Interviewer: The target is a DUF2808 domain-containing protein from Cyanobacteriota, possibly a single domain of it: MAIAPAPAQAPTAGWKEVRGRGVSVQLPASFEGGDLEGEMPEVLQRLRLLGQDFEPTVRAIETNRSSFLLYAFDRRRGNTGALTNLNVGAAKVPSNLPLATVVDLNIKELPKPFRVVSRQMQGDNQTTILKLESTIEAFRLSQLQYFIRRGNTVYVLTYTTERSEFVAREPVFRQSAATFRSE

The starting binder is a nanobody, with both chains numbered sequentially: DVQLVESGGGLVQPGGSLRLSCAYSGSFFFPFNKDWYRQAPGKERELVAGIHSEVGSGADSTNYADSVKGRFTISRDSAKNTVYLQMNSLKPEDTAVYYCNADRMYSGFEYEYWGQGTQVTVSS

Computed backbone of the complex, before any changes:
Amino acid sequence: MAIAPAPAQAPTAGWKEVRGRGVSVQLPASFEGGDLEGEMPEVLQRLRLLGQDFEPTVRAIETNRSSFLLYAFDRRRGNTGALTNLNVGAAKVPSNLPLATVVDLNIKELPKPFRVVSRQMQGDNQTTILKLESTIEAFRLSQLQYFIRRGNTVYVLTYTTERSEFVAREPVFRQSAATFRSE
Amino acid sequence: DVQLVESGGGLVQPGGSLRLSCAYSGSFFFPFNKDWYRQAPGKERELVAGIHSEVGSGADSTNYADSVKGRFTISRDSAKNTVYLQMNSLKPEDTAVYYCNADRMYSGFEYEYWGQGTQVTVSS
Repeated sequence: MAIAPAPAQAPTAGWKEVRGRGVSVQLPASFEGGDLEGEMPEVLQRLRLLGQDFEPTVRAIETNRSSFLLYAFDRRRGNTGALTNLNVGAAKVPSNLPLATVVDLNIKELPKPFRVVSRQMQGDNQTTILKLESTIEAFRLSQLQYFIRRGNTVYVLTYTTERSEFVAREPVFRQSAATFRSE
Repeated sequence: DVQLVESGGGLVQPGGSLRLSCAYSGSFFFPFNKDWYRQAPGKERELVAGIHSEVGSGADSTNYADSVKGRFTISRDSAKNTVYLQMNSLKPEDTAVYYCNADRMYSGFEYEYWGQGTQVTVSS
């Protein structure tokens, strides 16, 4: 267990820091992203250039850009064309509300195609990790989701990829989540 | 998953007031856009008012259709998980079925939820 948040470090070779609004995380260099309010035209334009099949996703992001502190996607498309991506959100919660309760509420509000496959508590109950699965149209999706408590804020990191890629990508997602910082 | 239930509709004279309620089964901790729409007979459904909480700050922002500005007010009570539409100075053209709507983006996809609707009739 880390005694304190590590000082800012140079990213691992082949990785880079992606900064959002009041948050940061390291990701492999093939990812692009940032704060959608500040960098949105450039990030979304690059997503559009990845292919026309992402236009609905771009529209959804554009109409919901204030819902994310950070959004990033892997420029490398997988075999199915599904977009590997990370989003970071946050919830303001009363300090006396247990993290487990916040996670329970999130699970109740999941859209119907998503289901929880596993749930694990960490860090003196300050972190909960979910694995989720969904099938939407032709895409089979897997998610690794971190709920990280910082005082009255619960940050939610959601890594999404195609289900057949999850085993290979999960260690990378976990390494990325370990680099998460909030200001 | 979430459910929405409207209440508060009815028959009212021109110039009257009604308050619609939309009970929301989810929490207000995670952001959803919440809107009121209406649909008059033979017309397309139209946005009436919306309320959105910004991630991070939690500050609410509101928007209104031009036809209702100054007469309708959208608000919420987070403790009761309820969104309200206060409708004042009602006119016959406000007659419609009013629908509560919530939407969110999850994993790059938009998810939208609708209530069953509540009838508002403005007639002398």

Designer: All structures and binding effects here are computed estimates that only experiments could confirm.

Interviewer: What would you expect from F29L in the binder's CDR1?

Designer: Expect roughly unchanged binding. F29 rests against the target's V93, P94, L97 and L105, while leucine keeps L105 and trades the rest for V102. This hydrophobic patch seems to accept either side chain. The starting sequence remains the working design.

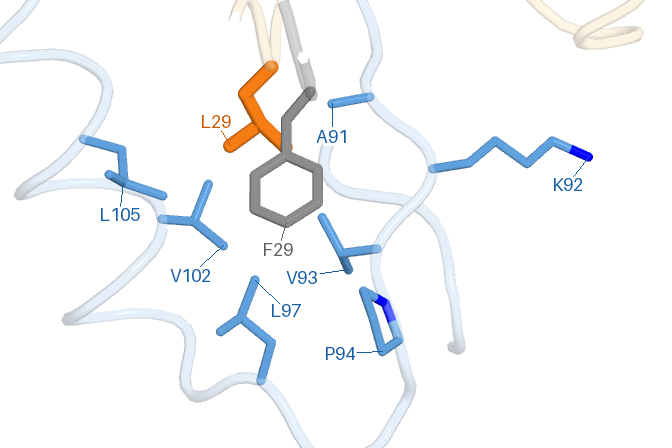
F29L beside target V93, P94, L97, V102 and L105, with the old side chain gray, the new one orange and target residues blue. Throughout, dashed lines are the polar contacts of just the one model drawn; only those that persist from model to model count as bonds in the text.

Interviewer: Rate F109Y, in CDR3, as positive, negative or null for affinity.

Designer: Negative, by prediction. F109 lies against the target's I136, but with tyrosine no reliable pose emerges. A hydroxyl may be awkward beside that nonpolar residue, though without a structure this is a guess. F109 stays.

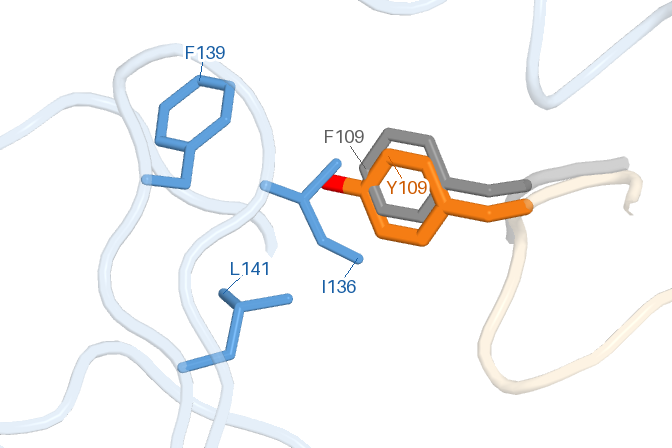
F109Y with target I136, F139 and L141.

Interviewer: Is it true that G108Q, also in CDR3, would leave binding unaffected?

Designer: No, predicted binding rises. Glycine only grazes the target's T57 and A60. Glutamine packs against T57 and L83 and forms a backbone hydrogen bond with T57, so it probably fills space that glycine leaves empty. G108Q joins the working design.

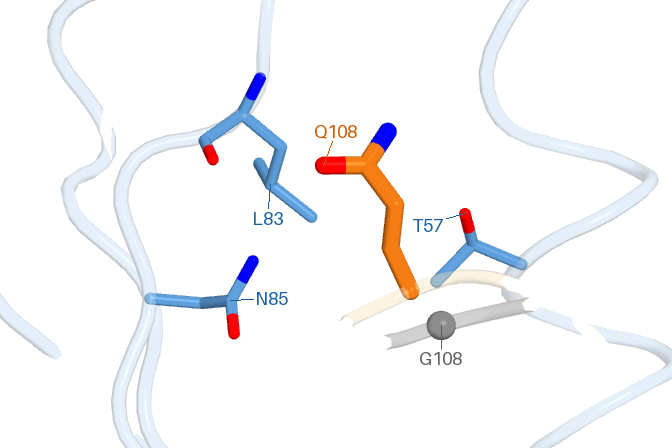
G108Q with target T57, L83 and N85.

Interviewer: Describe the binding consequence of P31V, in CDR1.

Designer: None, as modelled. Both residues touch the target's S67, and valine adds a backbone hydrogen bond to it. Meanwhile, binder F29 exchanges target P94 and L97 for A91 and V102, so gains and losses may cancel. Proline is retained.

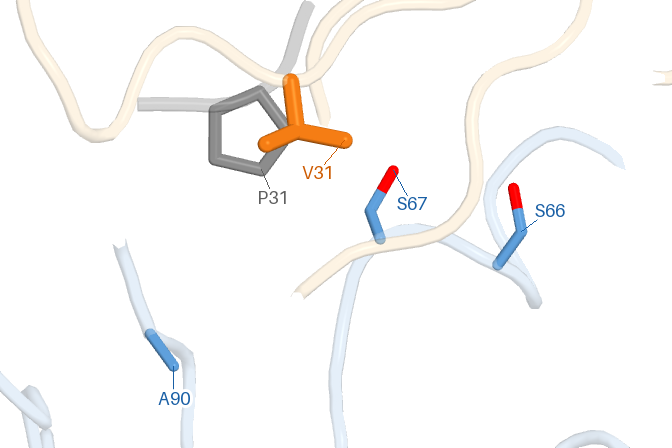
P31V with target S66, S67 and A90.

Interviewer: If F29Y were adopted, would it be worth keeping?

Designer: Yes, computed binding improves. Tyrosine preserves the ring's contacts with target V93, P94, L97 and L105, and its backbone now hydrogen bonds to that of target K92. That bond does not involve the hydroxyl, so the benefit may come from how the loop settles. Binder M105 loses a backbone hydrogen bond to target N64, but F29Y is carried forward.

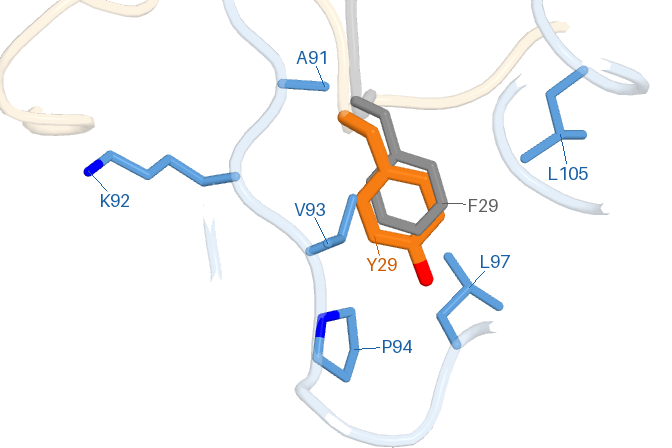
F29Y with target K92, V93, P94, L97 and L105.

Interviewer: What's the effect of Q108N on binding?

Designer: Negative, the prediction says. In the working design, Q108 hydrogen bonds to the target's T57 and N85. The shorter asparagine keeps only the packing against T57, and binder S107 loses its bond to target T160. In this setting, glutamine seems to support the loop's polar contacts better, and it stays.

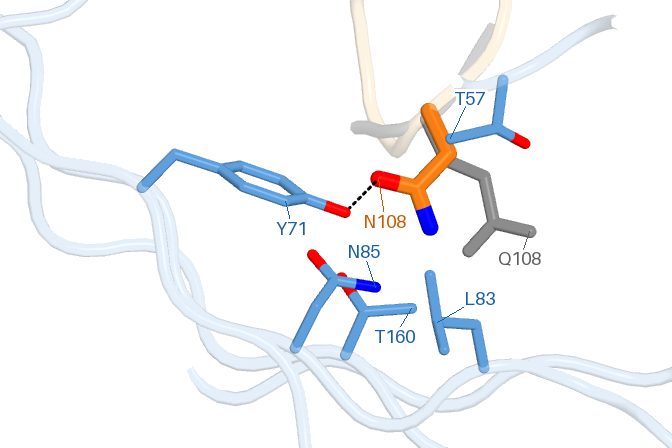
Q108N with target T57, N85 and T160.

Interviewer: What would you expect from F30W in CDR1?

Designer: Expect weaker binding. F30 nestles against the target's A91 and N106, whereas tryptophan merely brushes E109. Binder F28 takes over the vacated site, and Y29 comes away from target V93, P94 and L97. The larger ring apparently fits poorly and rearranges the loop, so it is dropped.

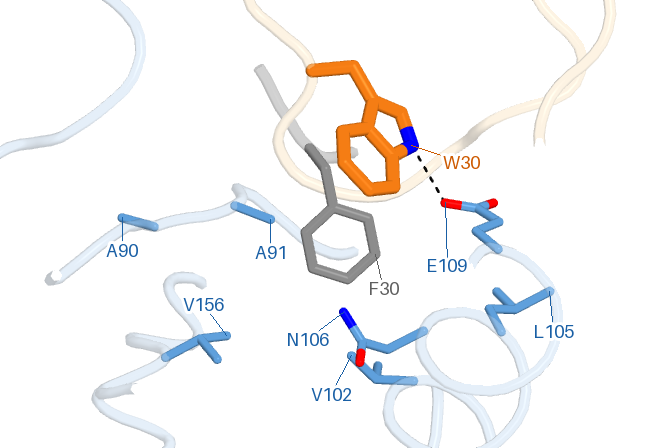
F30W with target A91, N106 and E109.

Interviewer: How would you rate N33K, E54D and F109H together, spanning all three CDRs?

Designer: Strongly negative in the prediction, and the pose shifts. N33 hydrogen bonds to target T63 and N64, while lysine forms a salt bridge with target E109 instead. Position 54, in CDR2, swaps its salt bridge with target R21 for a hydrogen bond to Q143. Histidine loses F109's hydrophobic contacts with target F114, I136 and L141, and binder D1, V2 and S27 lose contacts too. No single mutation can be blamed, and none is kept.

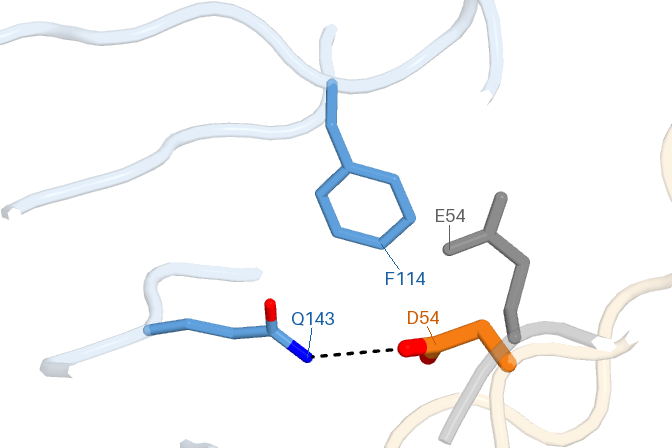
E54D with target F114 and Q143, the old binder laid onto the new pose.

Interviewer: Would S107A, F109Y and E110N, all in CDR3, leave binding unaffected?

Designer: Yes, essentially, according to the prediction. Alanine gives up serine's hydrogen bonds to target Q143 and T160 but packs against F114. Tyrosine retains only target I136. Asparagine at 110 keeps target A60, loses T63 and hydrogen bonds to N64. Since F109Y alone scored worse earlier, its cost seems to depend on the surrounding sequence. The working design is unchanged.

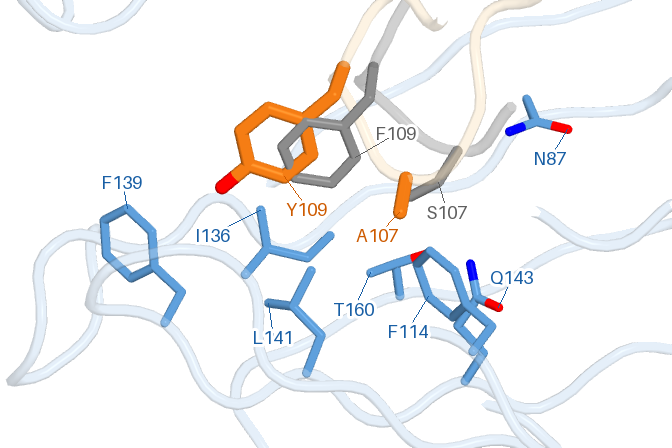
S107A and F109Y with target F114, I136, L141, Q143 and T160.

Interviewer: What is the consequence of E54I in CDR2?

Designer: None is predicted. E54 forms a salt bridge with the target's R21 but also sits near the like-charged E37. Isoleucine removes both the attraction and the repulsion, and hardly reaches target S66. The two effects plausibly offset each other. Glutamate remains.

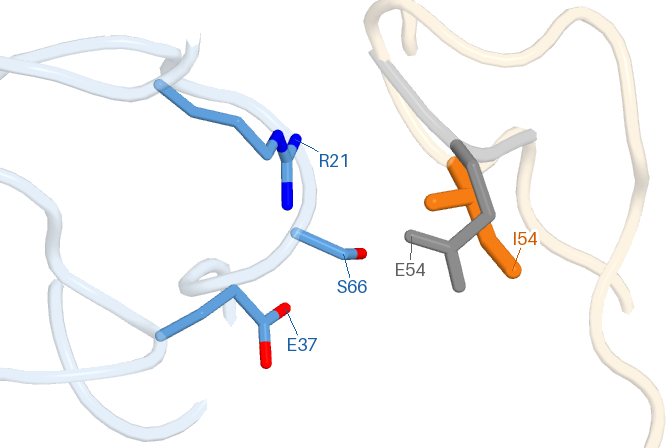
E54I with target R21, E37 and S66.

Interviewer: Would S107T, F109W and Y111A, in CDR3, be worth keeping?

Designer: No, predicted binding declines sharply, and the complex has no trustworthy pose. The original residues supply hydrogen bonds to target Q143 and T160, a ring against F114, I136 and L141, and another against P111. Adding bulk at 107 and 109 while removing the ring at 111 may spoil the loop's fit, but the effects cannot be separated.

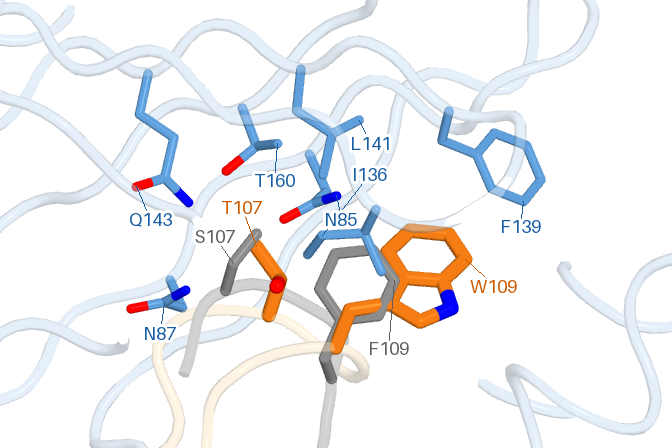
F109W and S107T with target I136, L141, Q143 and T160.

Interviewer: What's the effect of G56R and S57N in CDR2, together with F109K?

Designer: Very negative, as computed, again without a dependable pose. G56 lightly touches target R21, L69 and K92, and S57 has no lasting contact. Arginine could bring positive charge near those basic residues, while lysine puts a charge where F109 meets a hydrophobic surface. Either might hurt, and all three mutations are discarded.

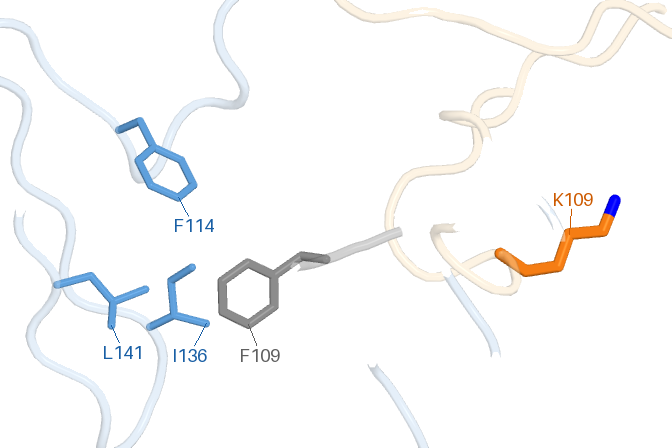
F109K with target F114, I136 and L141, the variant laid onto the earlier design's pose.

Interviewer: What would you expect from S27L in CDR1?

Designer: Weaker binding is expected. Serine hydrogen bonds to the target's E109 through both side chain and backbone. Leucine keeps the backbone bond and gains packing against target V102 and L105. However, binder D1 loses its backbone bond to target L110, and S107 its bond to Q143. The extra hydrophobic contact apparently fails to repay these losses, so serine stays.

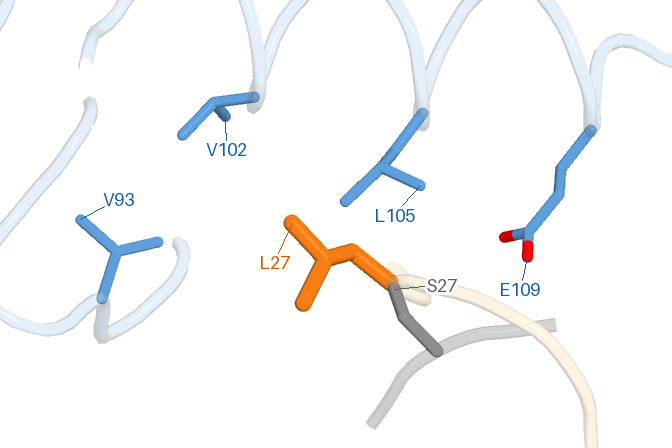
S27L with target V102, L105 and E109.

Interviewer: Rate Y111F, in CDR3, for affinity.

Designer: Null, by prediction. Tyrosine leans on the target's P111, and phenylalanine extends that contact to P113, F114 and I136. The hydroxyl looks dispensable, but the contacts don't explain why broader packing brings no gain. The working design keeps tyrosine.

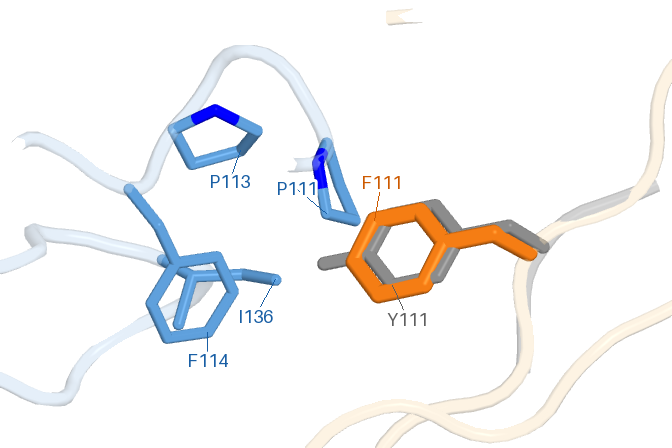
Y111F with target P111, P113, F114 and I136.

Interviewer: Would H52Y in CDR2, with M105Y and S107Y in CDR3, leave binding unaffected?

Designer: No, modelled binding drops steeply. Position 52 still only skims target S66, and 105 still meets A60, I61, N64 and F68. Y107 replaces serine's bonds to target Q143 and T160 with a bond to the L83 backbone and packing against N85, L141 and T160. Next door, binder Q108 loses its bonds to target T57 and N85. Crowding at 107 is a plausible cause, though it is not isolated. The set is left behind.

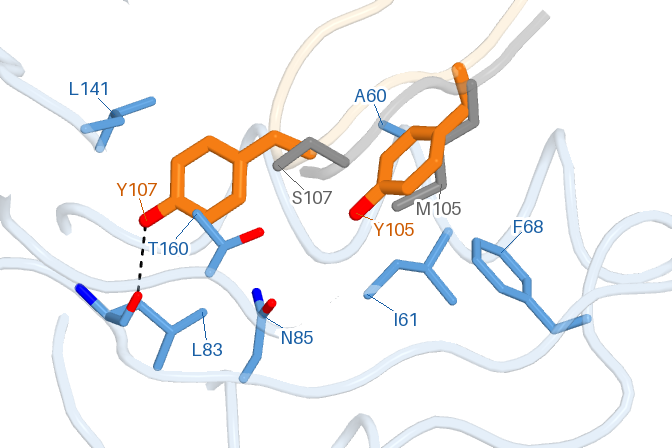
S107Y and M105Y with target A60, I61, F68, L83, N85 and T160.

Interviewer: What follows from D103F, Q108N and Y111F in CDR3?

Designer: Improvement, as predicted. D103 has little contact with target T63 and N64, whereas phenylalanine packs against both. N108 touches target T57 and this time holds the hydrogen bond to N85, while F111 covers P111, P113 and F114. Binder Y106 and S107 lose their bonds to target Q143 but gain packing against L132 and F114, respectively.

Alone, Q108N was unfavorable and Y111F neutral, which makes D103F a tempting explanation. It never appears alone, though, and the mutations may cooperate. All three enter the working design.

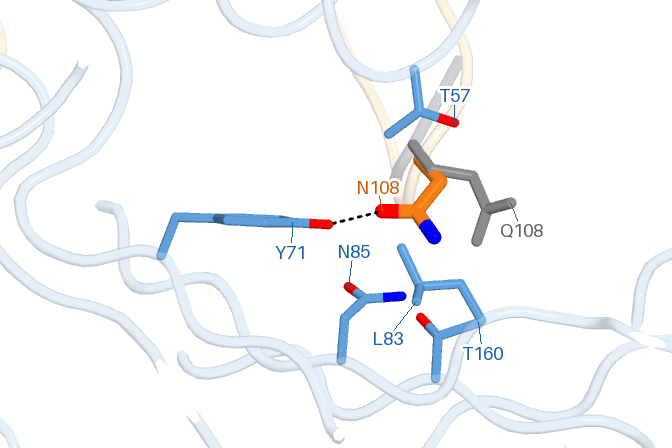
Q108N with target T57 and N85.

Interviewer: Which design comes out best overall?

Designer: That one, carrying F29Y, D103F, G108N and Y111F relative to the start. Its predicted binding is far better than the starting design's, and its interface is modelled with confidence.

Its sequence is: DVQLVESGGGLVQPGGSLRLSCAYSGSFYFPFNKDWYRQAPGKERELVAGIHSEVGSGADSTNYADSVKGRFTISRDSAKNTVYLQMNSLKPEDTAVYYCNAFRMYSNFEFEYWGQGTQVTVSS

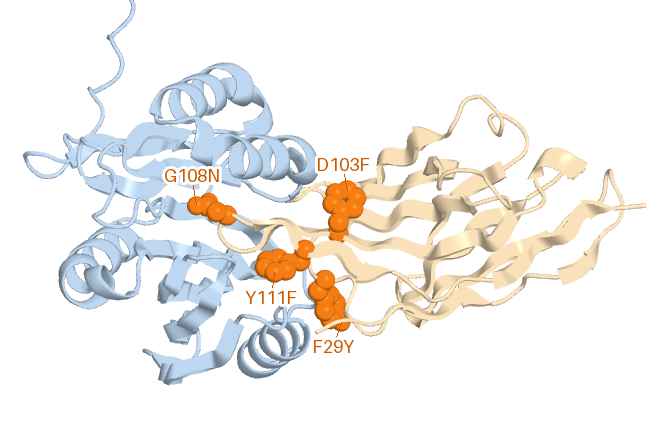
The whole final complex, with the target pale blue, the binder pale orange and side chains that differ from the start as orange spheres.

Interviewer: What does this target want from a binder?

Designer: The predictions favor hydrophobic side chains of fitting size, flanked by hydrogen bonds. In CDR1, that means tyrosine at 29 against target V93, P94, L97 and L105, phenylalanine at 30 by A91 and N106, and serine at 27 bonding to E109. In CDR2, V55 lies across target S66 to L69, although it was never varied.

In CDR3, they favor a small residue at 107, an amide at 108 reaching target T57 and N85, phenylalanine at 109 against I136 and L141, and a ring at 111 over P111. The best length at 108 depends on context, and phenylalanine at 103 is supported only in combination. M105 packs against target A60, I61 and F68, and the unvaried Y106 against L110, P111 and F114.

They argue against tryptophan at 30 and leucine at 27. Less certainly, because the evidence comes from combined mutations, they disfavor bulk at 107 and histidine, lysine or tryptophan at 109. New contacts often bring no predicted gain when existing ones are lost, so each mutation is best judged across the whole interface.